# Recognition of a BrnT Family Toxin by a Nanobody

The site addressed on this BrnT family toxin from Desulfovibrionaceae posed a problem of mixed chemistry. Aromatic and aliphatic side chains from helix, strands and loops lay among exposed backbone groups and a charged arginine. A binder that covers such a surface must fit its nonpolar contours while compensating the polar groups for any water they lose.

Target sequence: MRFAWDEDKNTSNFYKHGLWLEDAWAVFQGPMTIRVDDRRDYGETRYVALGCLENTIVFLAYALRDGAVRVISMRRANKAERKIYEAEAQV

Starting nanobody (VHH): QVKLEESGGGLVQAGGSLRLSCAASGRTSSLFLMGWFRQTPGKERELVAAIFIGNGIRHYADSVKGRFTISRDNAKSTVYLQMNSLKPEDTAVYYCAAYSVPSRKDYWGPGTQVTVSS

The two are predicted to dock like this:
Amino acid sequence: MRFAWDEDKNTSNFYKHGLWLEDAWAVFQGPMTIRVDDRRDYGETRYVALGCLENTIVFLAYALRDGAVRVISMRRANKAERKIYEAEAQV
Amino acid sequence: QVKLEESGGGLVQAGGSLRLSCAASGRTSSLFLMGWFRQTPGKERELVAAIFIGNGIRHYADSVKGRFTISRDNAKSTVYLQMNSLKPEDTAVYYCAAYSVPSRKDYWGPGTQVTVSS
């Protein structure tokens, strides 16, 4: 079982959002809110989550595929998402 | 530097239950993910259940949701798979797996056979 990402997407995620996908493992060390992303048929189960990376609340998308946790994207949470996280990810 | 050993497999009738255990030894403080895979002959290993060590979040394959439960005992570095309402389709070799960070290395147990008879 692995924790993985696509290297081209890691690079594009940094240029677009200022965050490296390779750092997403740290989000899984603390409180998260998680939902199945059922807005589309991706051909796989995808999850969206709110969590914390250092002092920043982030929105994280990932999937379970081929025996791995695959990180798809990560960005800073917007104001509404931060309020959801603060209300729901209470310890 | 991590060794995984499964136990609890065996023969059970359909509708029955089994509890698998996976004991981790060695440098277990680096473990990030633990879980269970299963494999039938001629097919690829498939994920059954996983747990994140840091926050306890759990994931399940659709085929086992509501019937199987993954849990862990941090004091013993042990992960469990409670398998209820077993079906003949659940017959497989079950493998414990773990993933460490920052080394980004995966570890596998030798596997335990689960056979569900009708």

Every structure and every effect on binding described here came from computation, not experiment. Residues are numbered sequentially along each chain, without an antibody numbering scheme. Each mutant was made from, and compared with, the parent sequence, meaning the best design up to that point.

## 1. G54K

Binder Gly54, in CDR2, only grazed target Phe28 and Gln29. The G54K substitution was predicted to enhance affinity for the target, and the mutant became the parent sequence. Lys54 lay against target Gln29, although binder Asn55 stopped packing against target Phe28. The lysine's methylene chain probably supplied a contact surface that glycine lacked.

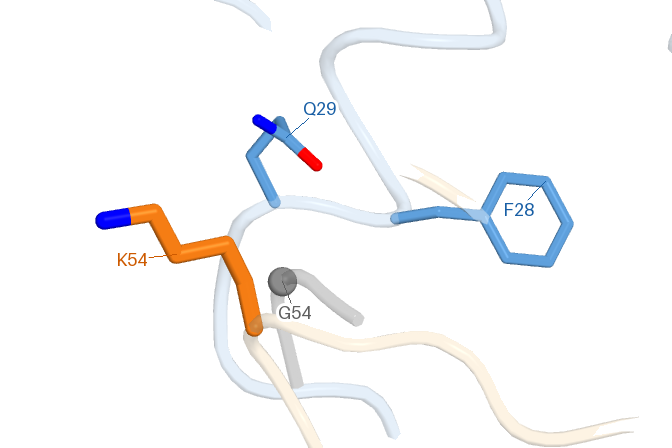
G54K beside target Phe28 and Gln29, with the old residue in gray, the new side chain in orange and target residues in blue. Here and below, any dashes link polar atoms that lie close in one sampled model; some don't hold up in repeat predictions, and the text doesn't count them.

## 2. A50P+K54G+N55D

In CDR2, Ala50 touched target Met1, Lys54 met target Gln29, and Asn55 hydrogen-bonded to the target backbone at Phe28 and Gly30. With A50P+K54G+N55D, the nanobody ranked far below the parent sequence in predicted binding. No reliable bound arrangement emerged. Besides undoing the lysine gain, the changes may have strained the binder's backbone and disrupted the hydrogen bonds, but their effects could not be separated.

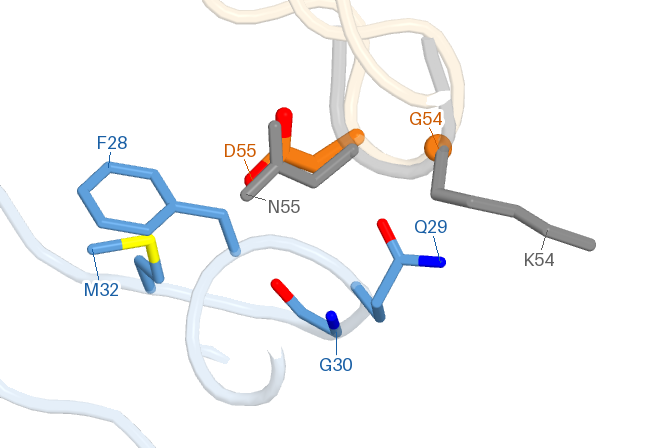
N55D and K54G superimposed on the parent's pose, near target Phe28, Gln29, Gly30 and Met32.

## 3. F32W

Binder Phe32, in CDR1, nestled among target Phe3, Trp25, Phe28 and Gln29. The effect of F32W was to reduce predicted binding sharply. The mutant could not be placed on the target with confidence. This largely aromatic niche may have accommodated a phenyl ring but not the larger indole.

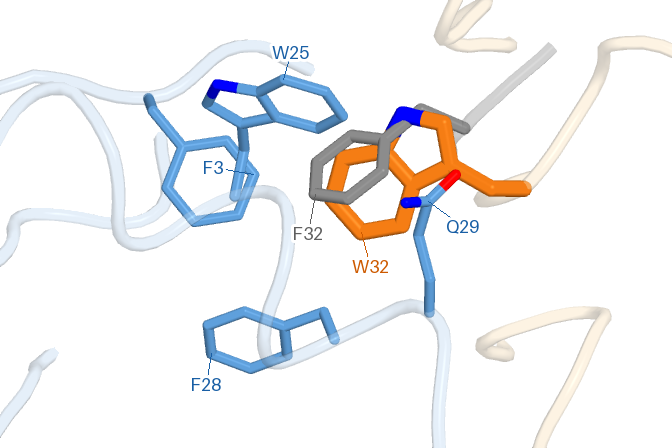
F32W with target Phe3, Trp25, Phe28 and Gln29.

## 4. V101F

Binder Val101, in CDR3, contacted target Trp25. Following V101F, the target was expected to be bound better than by the parent sequence, and the substitution was carried forward. Phe101 kept the Trp25 contact and also reached target Phe3 and Trp5, suggesting that its ring covered aromatic surface beyond valine's reach. Elsewhere, binder Asn55 regained its packing against target Phe28, while binder Ile57 lost touch with target Met32.

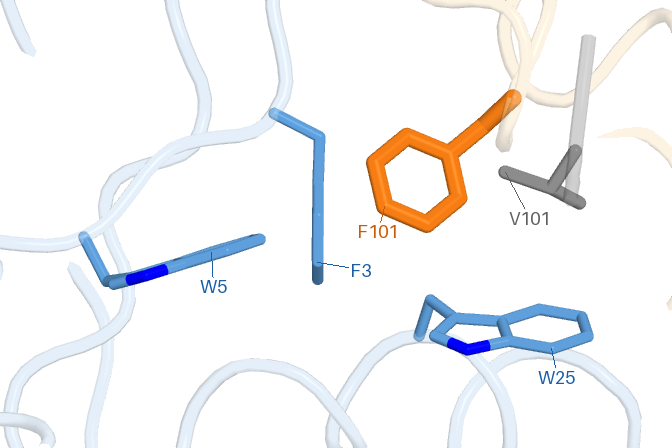
V101F with target Phe3, Trp5 and Trp25.

## 5. S100V

Binder Ser100, in CDR3, made no persistent contact with the target. The S100V substitution was roughly neutral with respect to predicted affinity and was not retained. Valine found no steady partner either, which probably explained why the change in polarity mattered little.

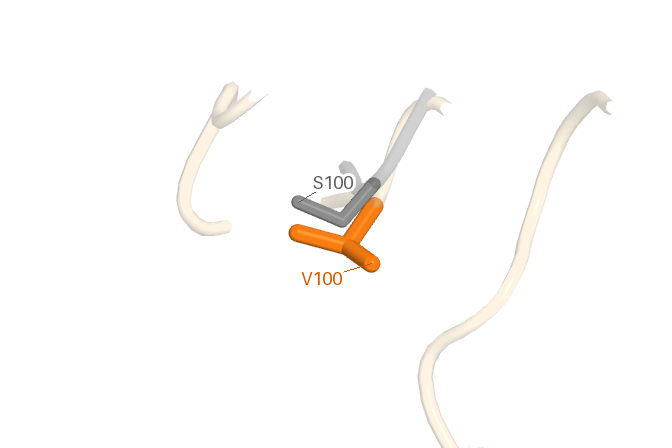
S100V, with no target residue near enough to be drawn.

## 6. S103T

Binder Ser103, also in CDR3, likewise lacked a steady target contact. With S103T, the nanobody ranked alongside the parent sequence in computed binding, and the parent was kept. Threonine's extra methyl group apparently had nothing on the target to engage.

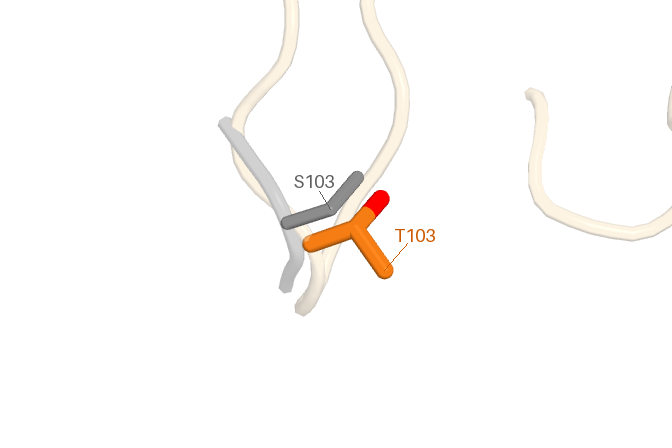
S103T, with no target residue within drawing range.

## 7. N55D

Binder Asn55 rested against target Phe28 and Gly30 and hydrogen-bonded to their backbone. Introduced alone, N55D greatly reduced modelled binding and left the bound geometry uncertain. An asparagine amide can donate hydrogen bonds, whereas an aspartate carboxylate only accepts them and is costly to desolvate. Facing backbone carbonyls, it would probably have been repelled. This substitution could have sufficed to cause the loss in mutant 2.

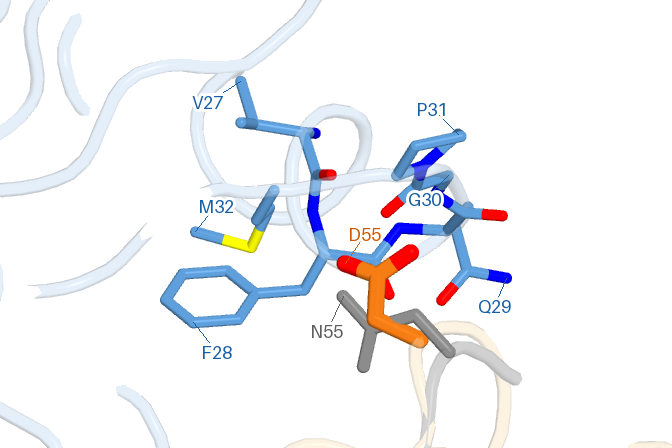
N55D superimposed on the parent's pose, beside the target segment from Val27 to Met32.

## 8. F32P+M34H+R104I

Binder Phe32 occupied the niche at target Phe3, Trp25, Phe28 and Gln29, binder Met34 brushed target Met1, and binder Arg104 lay on target Trp5. Following F32P+M34H+R104I, the target was expected to be bound far more weakly than by the parent sequence. No dependable complex was obtained. Removing the Phe32 ring and a possible cation–π interaction at Arg104 were plausible costs, but no single substitution could be blamed.

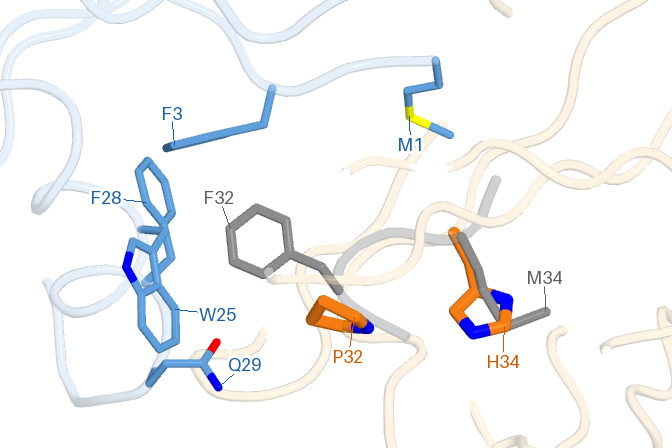
F32P and M34H superimposed on the parent's pose, with target Met1, Phe3, Trp25, Phe28 and Gln29.

## 9. D106K

Binder Asp106, in CDR3, made only glancing contact with target Met1 and Arg2. The D106K substitution was predicted to reduce affinity severely, and the mutant had no well-defined placement. Reversing the charge probably turned attraction to target Arg2 into repulsion, since charges interact even without close packing.

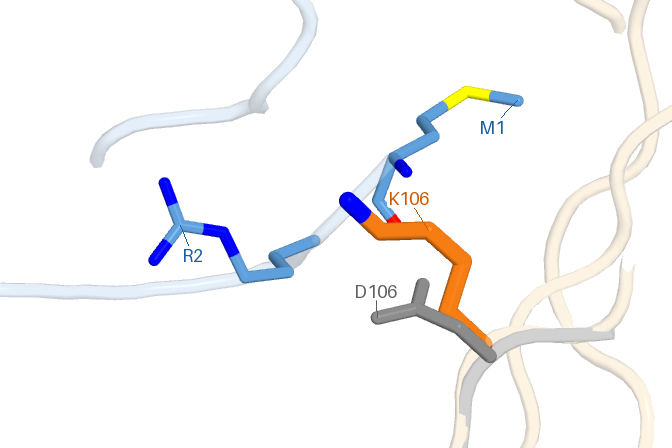
D106K superimposed on the parent's pose, near target Met1 and Arg2.

## 10. Y99W

Binder Tyr99, in CDR3, lay along target Met1, Arg2 and Phe3. With Y99W, the nanobody fell far below the parent sequence in predicted binding. New contacts could not be assigned reliably. The indole may have fitted poorly against the target's N-terminal segment, and it lacked tyrosine's hydrogen-bonding oxygen.

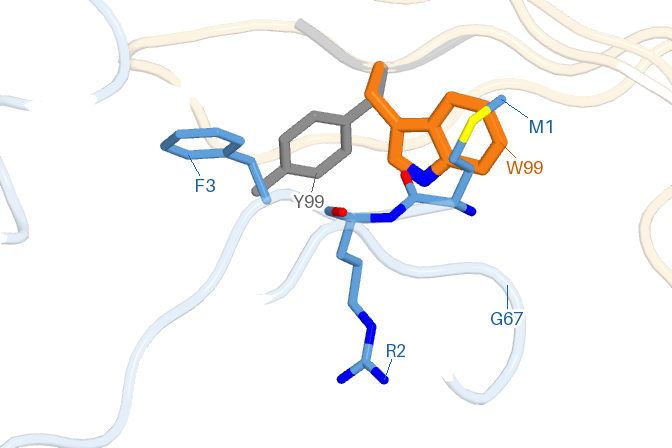
Y99W superimposed on the parent's pose, with target Met1, Arg2, Phe3 and Gly67.

## 11. M34V

Binder Met34, in CDR1, scarcely reached target Met1. In essence, M34V left predicted binding as it was, and it was not adopted. Val34 was just as marginal a partner for Met1, although binder framework residue Leu47 gained contact with target Leu64. Position 34 seemed too peripheral for this exchange of nonpolar side chains to matter.

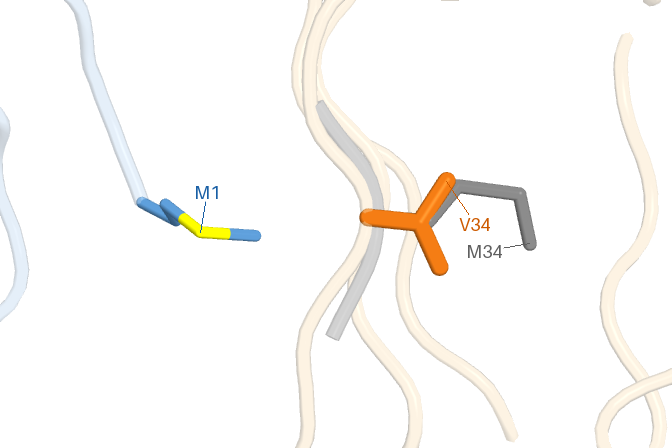
M34V near target Met1.

## 12. F52V

Binder Phe52, in CDR2, pressed against target Phe28 and Val69. Following F52V, the target was predicted to be bound much less well than by the parent sequence. No trustworthy binding mode was found. Valine was probably too short to bridge these nonpolar residues, one on a helix and the other on a strand.

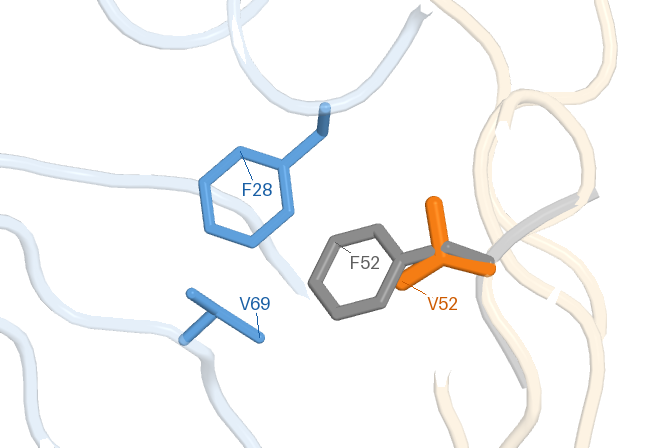
F52V superimposed on the parent's pose, with target Phe28 and Val69.

## 13. Y99M

Binder Tyr99, still against target Met1, Arg2 and Phe3, was here exchanged for methionine. The Y99M substitution greatly reduced computed affinity and left the complex ill-defined. Since a flexible chain had now fared poorly as well as a large ring, hydrophobic bulk alone seemed insufficient at this position.

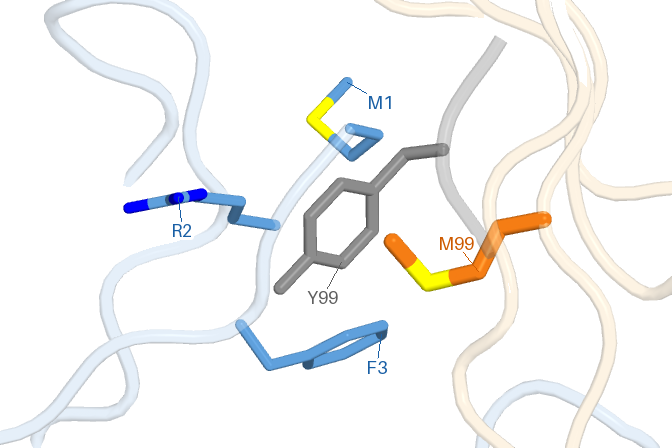
Y99M with target Met1, Arg2 and Phe3.

## 14. Y99E+S100V+S103T

Of these CDR3 residues, Tyr99 contacted target Met1, Arg2 and Phe3, while neither serine had a steady partner. With Y99E+S100V+S103T, the nanobody ranked above the parent sequence in predicted binding, and all three substitutions were carried forward.

Glu99 lay against target Arg2 and hydrogen-bonded to the backbone of target Phe3, and binder Leu47 gained contact with target Leu64. Val100 and Thr103 remained unengaged. A carboxylate beside an arginine offered a likely explanation, although this mutant alone could not apportion the gain.

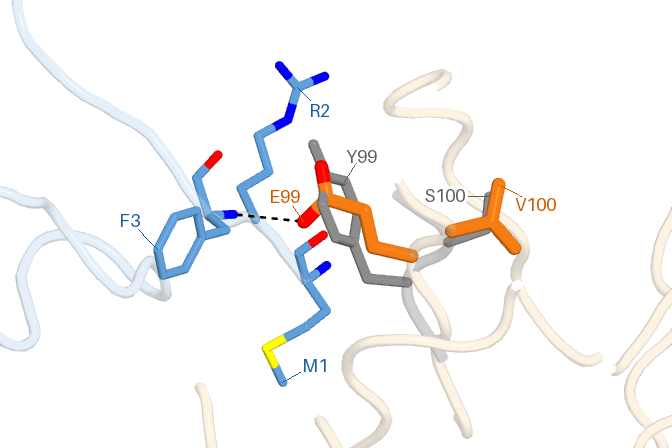
Y99E and S100V with target Met1, Arg2 and Phe3.

## 15. I57L

Binder Ile57, in CDR2, leaned on target Ile34. The net effect of I57L was to leave modelled binding about where it stood, so isoleucine stayed. Leu57 touched target Phe28 as well as Ile34. The added contact brought no evident benefit, suggesting that either isomer covered this nonpolar patch adequately.

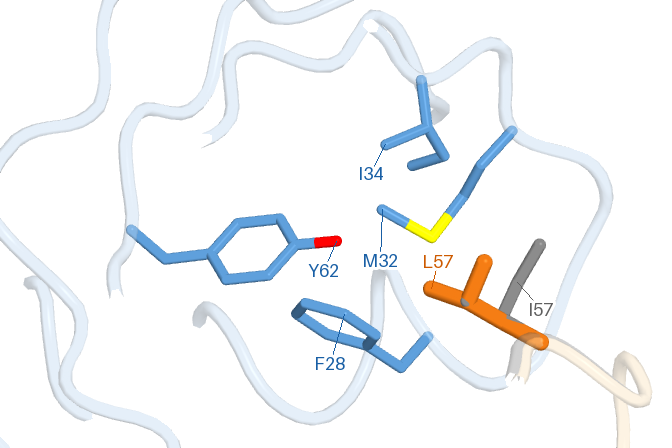
I57L with target Phe28, Met32, Ile34 and Tyr62.

## 16. F52L+F101W+R104I

Binder Phe52 contacted target Phe3, Phe28 and Val69; binder Phe101 met target Phe3, Trp5 and Trp25; and binder Arg104 lay on Trp5. Following F52L+F101W+R104I, the target was expected to be bound far worse than by the parent sequence. The mutant's position on the target was unresolved. Several partners of the target's aromatic cluster had changed shape together, probably spoiling the fit, but their individual effects remained unknown.

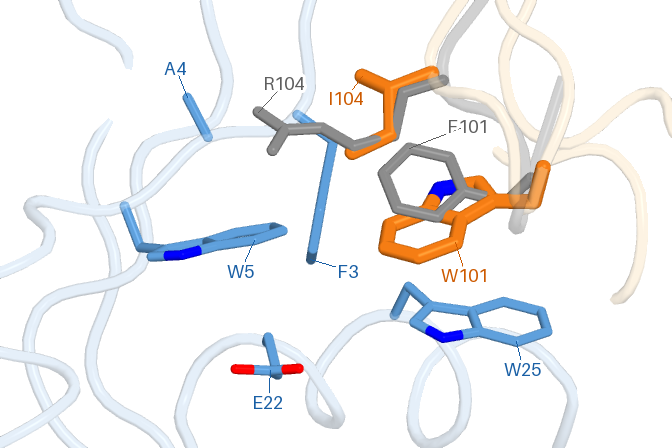
F101W and R104I superimposed on the parent's pose, with target Phe3, Ala4, Trp5, Glu22 and Trp25.

## 17. L33W

Binder Leu33, in CDR1, sat against target Met1. The L33W substitution was predicted to reduce affinity by a large margin. Trp33 still touched Met1 and even hydrogen-bonded to its backbone, but the surrounding contacts shifted. Binder Phe52 gained target Met1 and lost target Val69, binder Phe37 lost Met1, and binder Asn55 no longer packed against target Phe28. The indole probably crowded its neighbours at a cost that the new hydrogen bond could not repay.

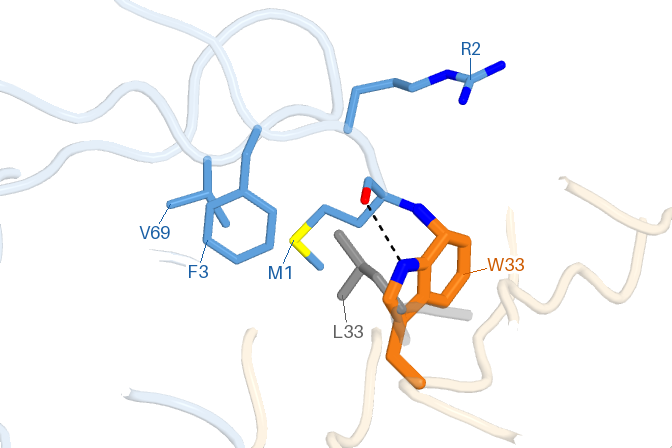
L33W with target Met1, Arg2, Phe3 and Val69.

## 18. E99Y

Binder Glu99, which contacted target Arg2 and hydrogen-bonded to the target's Phe3 backbone, was returned to tyrosine while Val100 and Thr103 remained. With E99Y, the nanobody ranked below the parent sequence in predicted binding, so glutamate was kept.

Tyr99 lay along target Met1, Arg2 and Phe3 without the hydrogen bond. Binder Leu47 also lost target Leu64, and binder Phe101 lost target Phe3. The reversion isolated a contribution from Glu99. Tyrosine had bonded to the Phe3 backbone in the starting design, so a side-chain oxygen may explain why it outperformed tryptophan and methionine, with glutamate adding a charge complementary to Arg2.

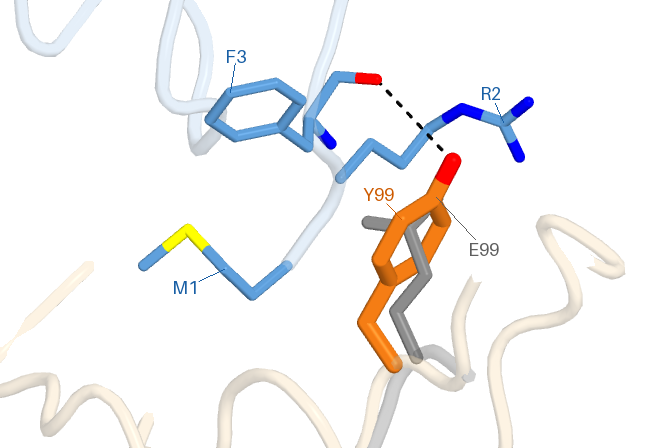
E99Y with target Met1, Arg2 and Phe3.

## The final design and the preferences of the site

The best design was mutant 14, which carried G54K+Y99E+S100V+V101F+S103T and ranked far above the starting nanobody in predicted binding. Its interface was modelled with confidence and included a salt bridge between binder Asp106 and target Arg2.

Final sequence: QVKLEESGGGLVQAGGSLRLSCAASGRTSSLFLMGWFRQTPGKERELVAAIFIKNGIRHYADSVKGRFTISRDNAKSTVYLQMNSLKPEDTAVYYCAAEVFPTRKDYWGPGTQVTVSS

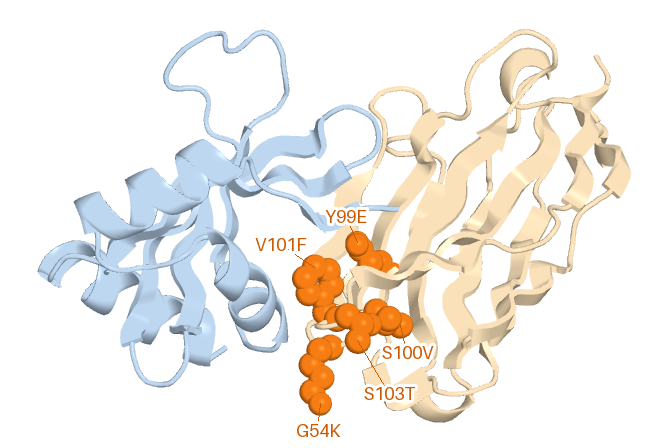
The whole final complex, with the target in pale blue, the binder in pale orange and side chains that differ from the start as orange spheres.

The predictions favored phenylalanine at binder positions 32, 52 and 101, together covering target Phe3, Trp5, Trp25 and Phe28. Around this aromatic core they favored specific polar partners on the binder: an amide at 55 for the target backbone at Phe28 and Gly30, carboxylates at 99 and 106 near target Arg2, and lysine over glycine at 54 beside target Gln29. Binder Leu33, Phe37, Leu47 and Ala50 surrounded target Met1. Binder His59 hydrogen-bonded to target Tyr62 and binder Arg104 lay on target Trp5, although neither contribution was tested in isolation.

The modest exchanges tried singly at binder positions 34, 57, 100 and 103 made little predicted difference. The predictions disfavored tryptophan at 32, 33 or 99, methionine at 99, a short valine at 52, a negative charge at 55 and a positive charge at 106. Overall, they favored rings sized to the aromatic surface, bordered by hydrogen bonds to the target's backbone and by negative charge near its N-terminal arginine.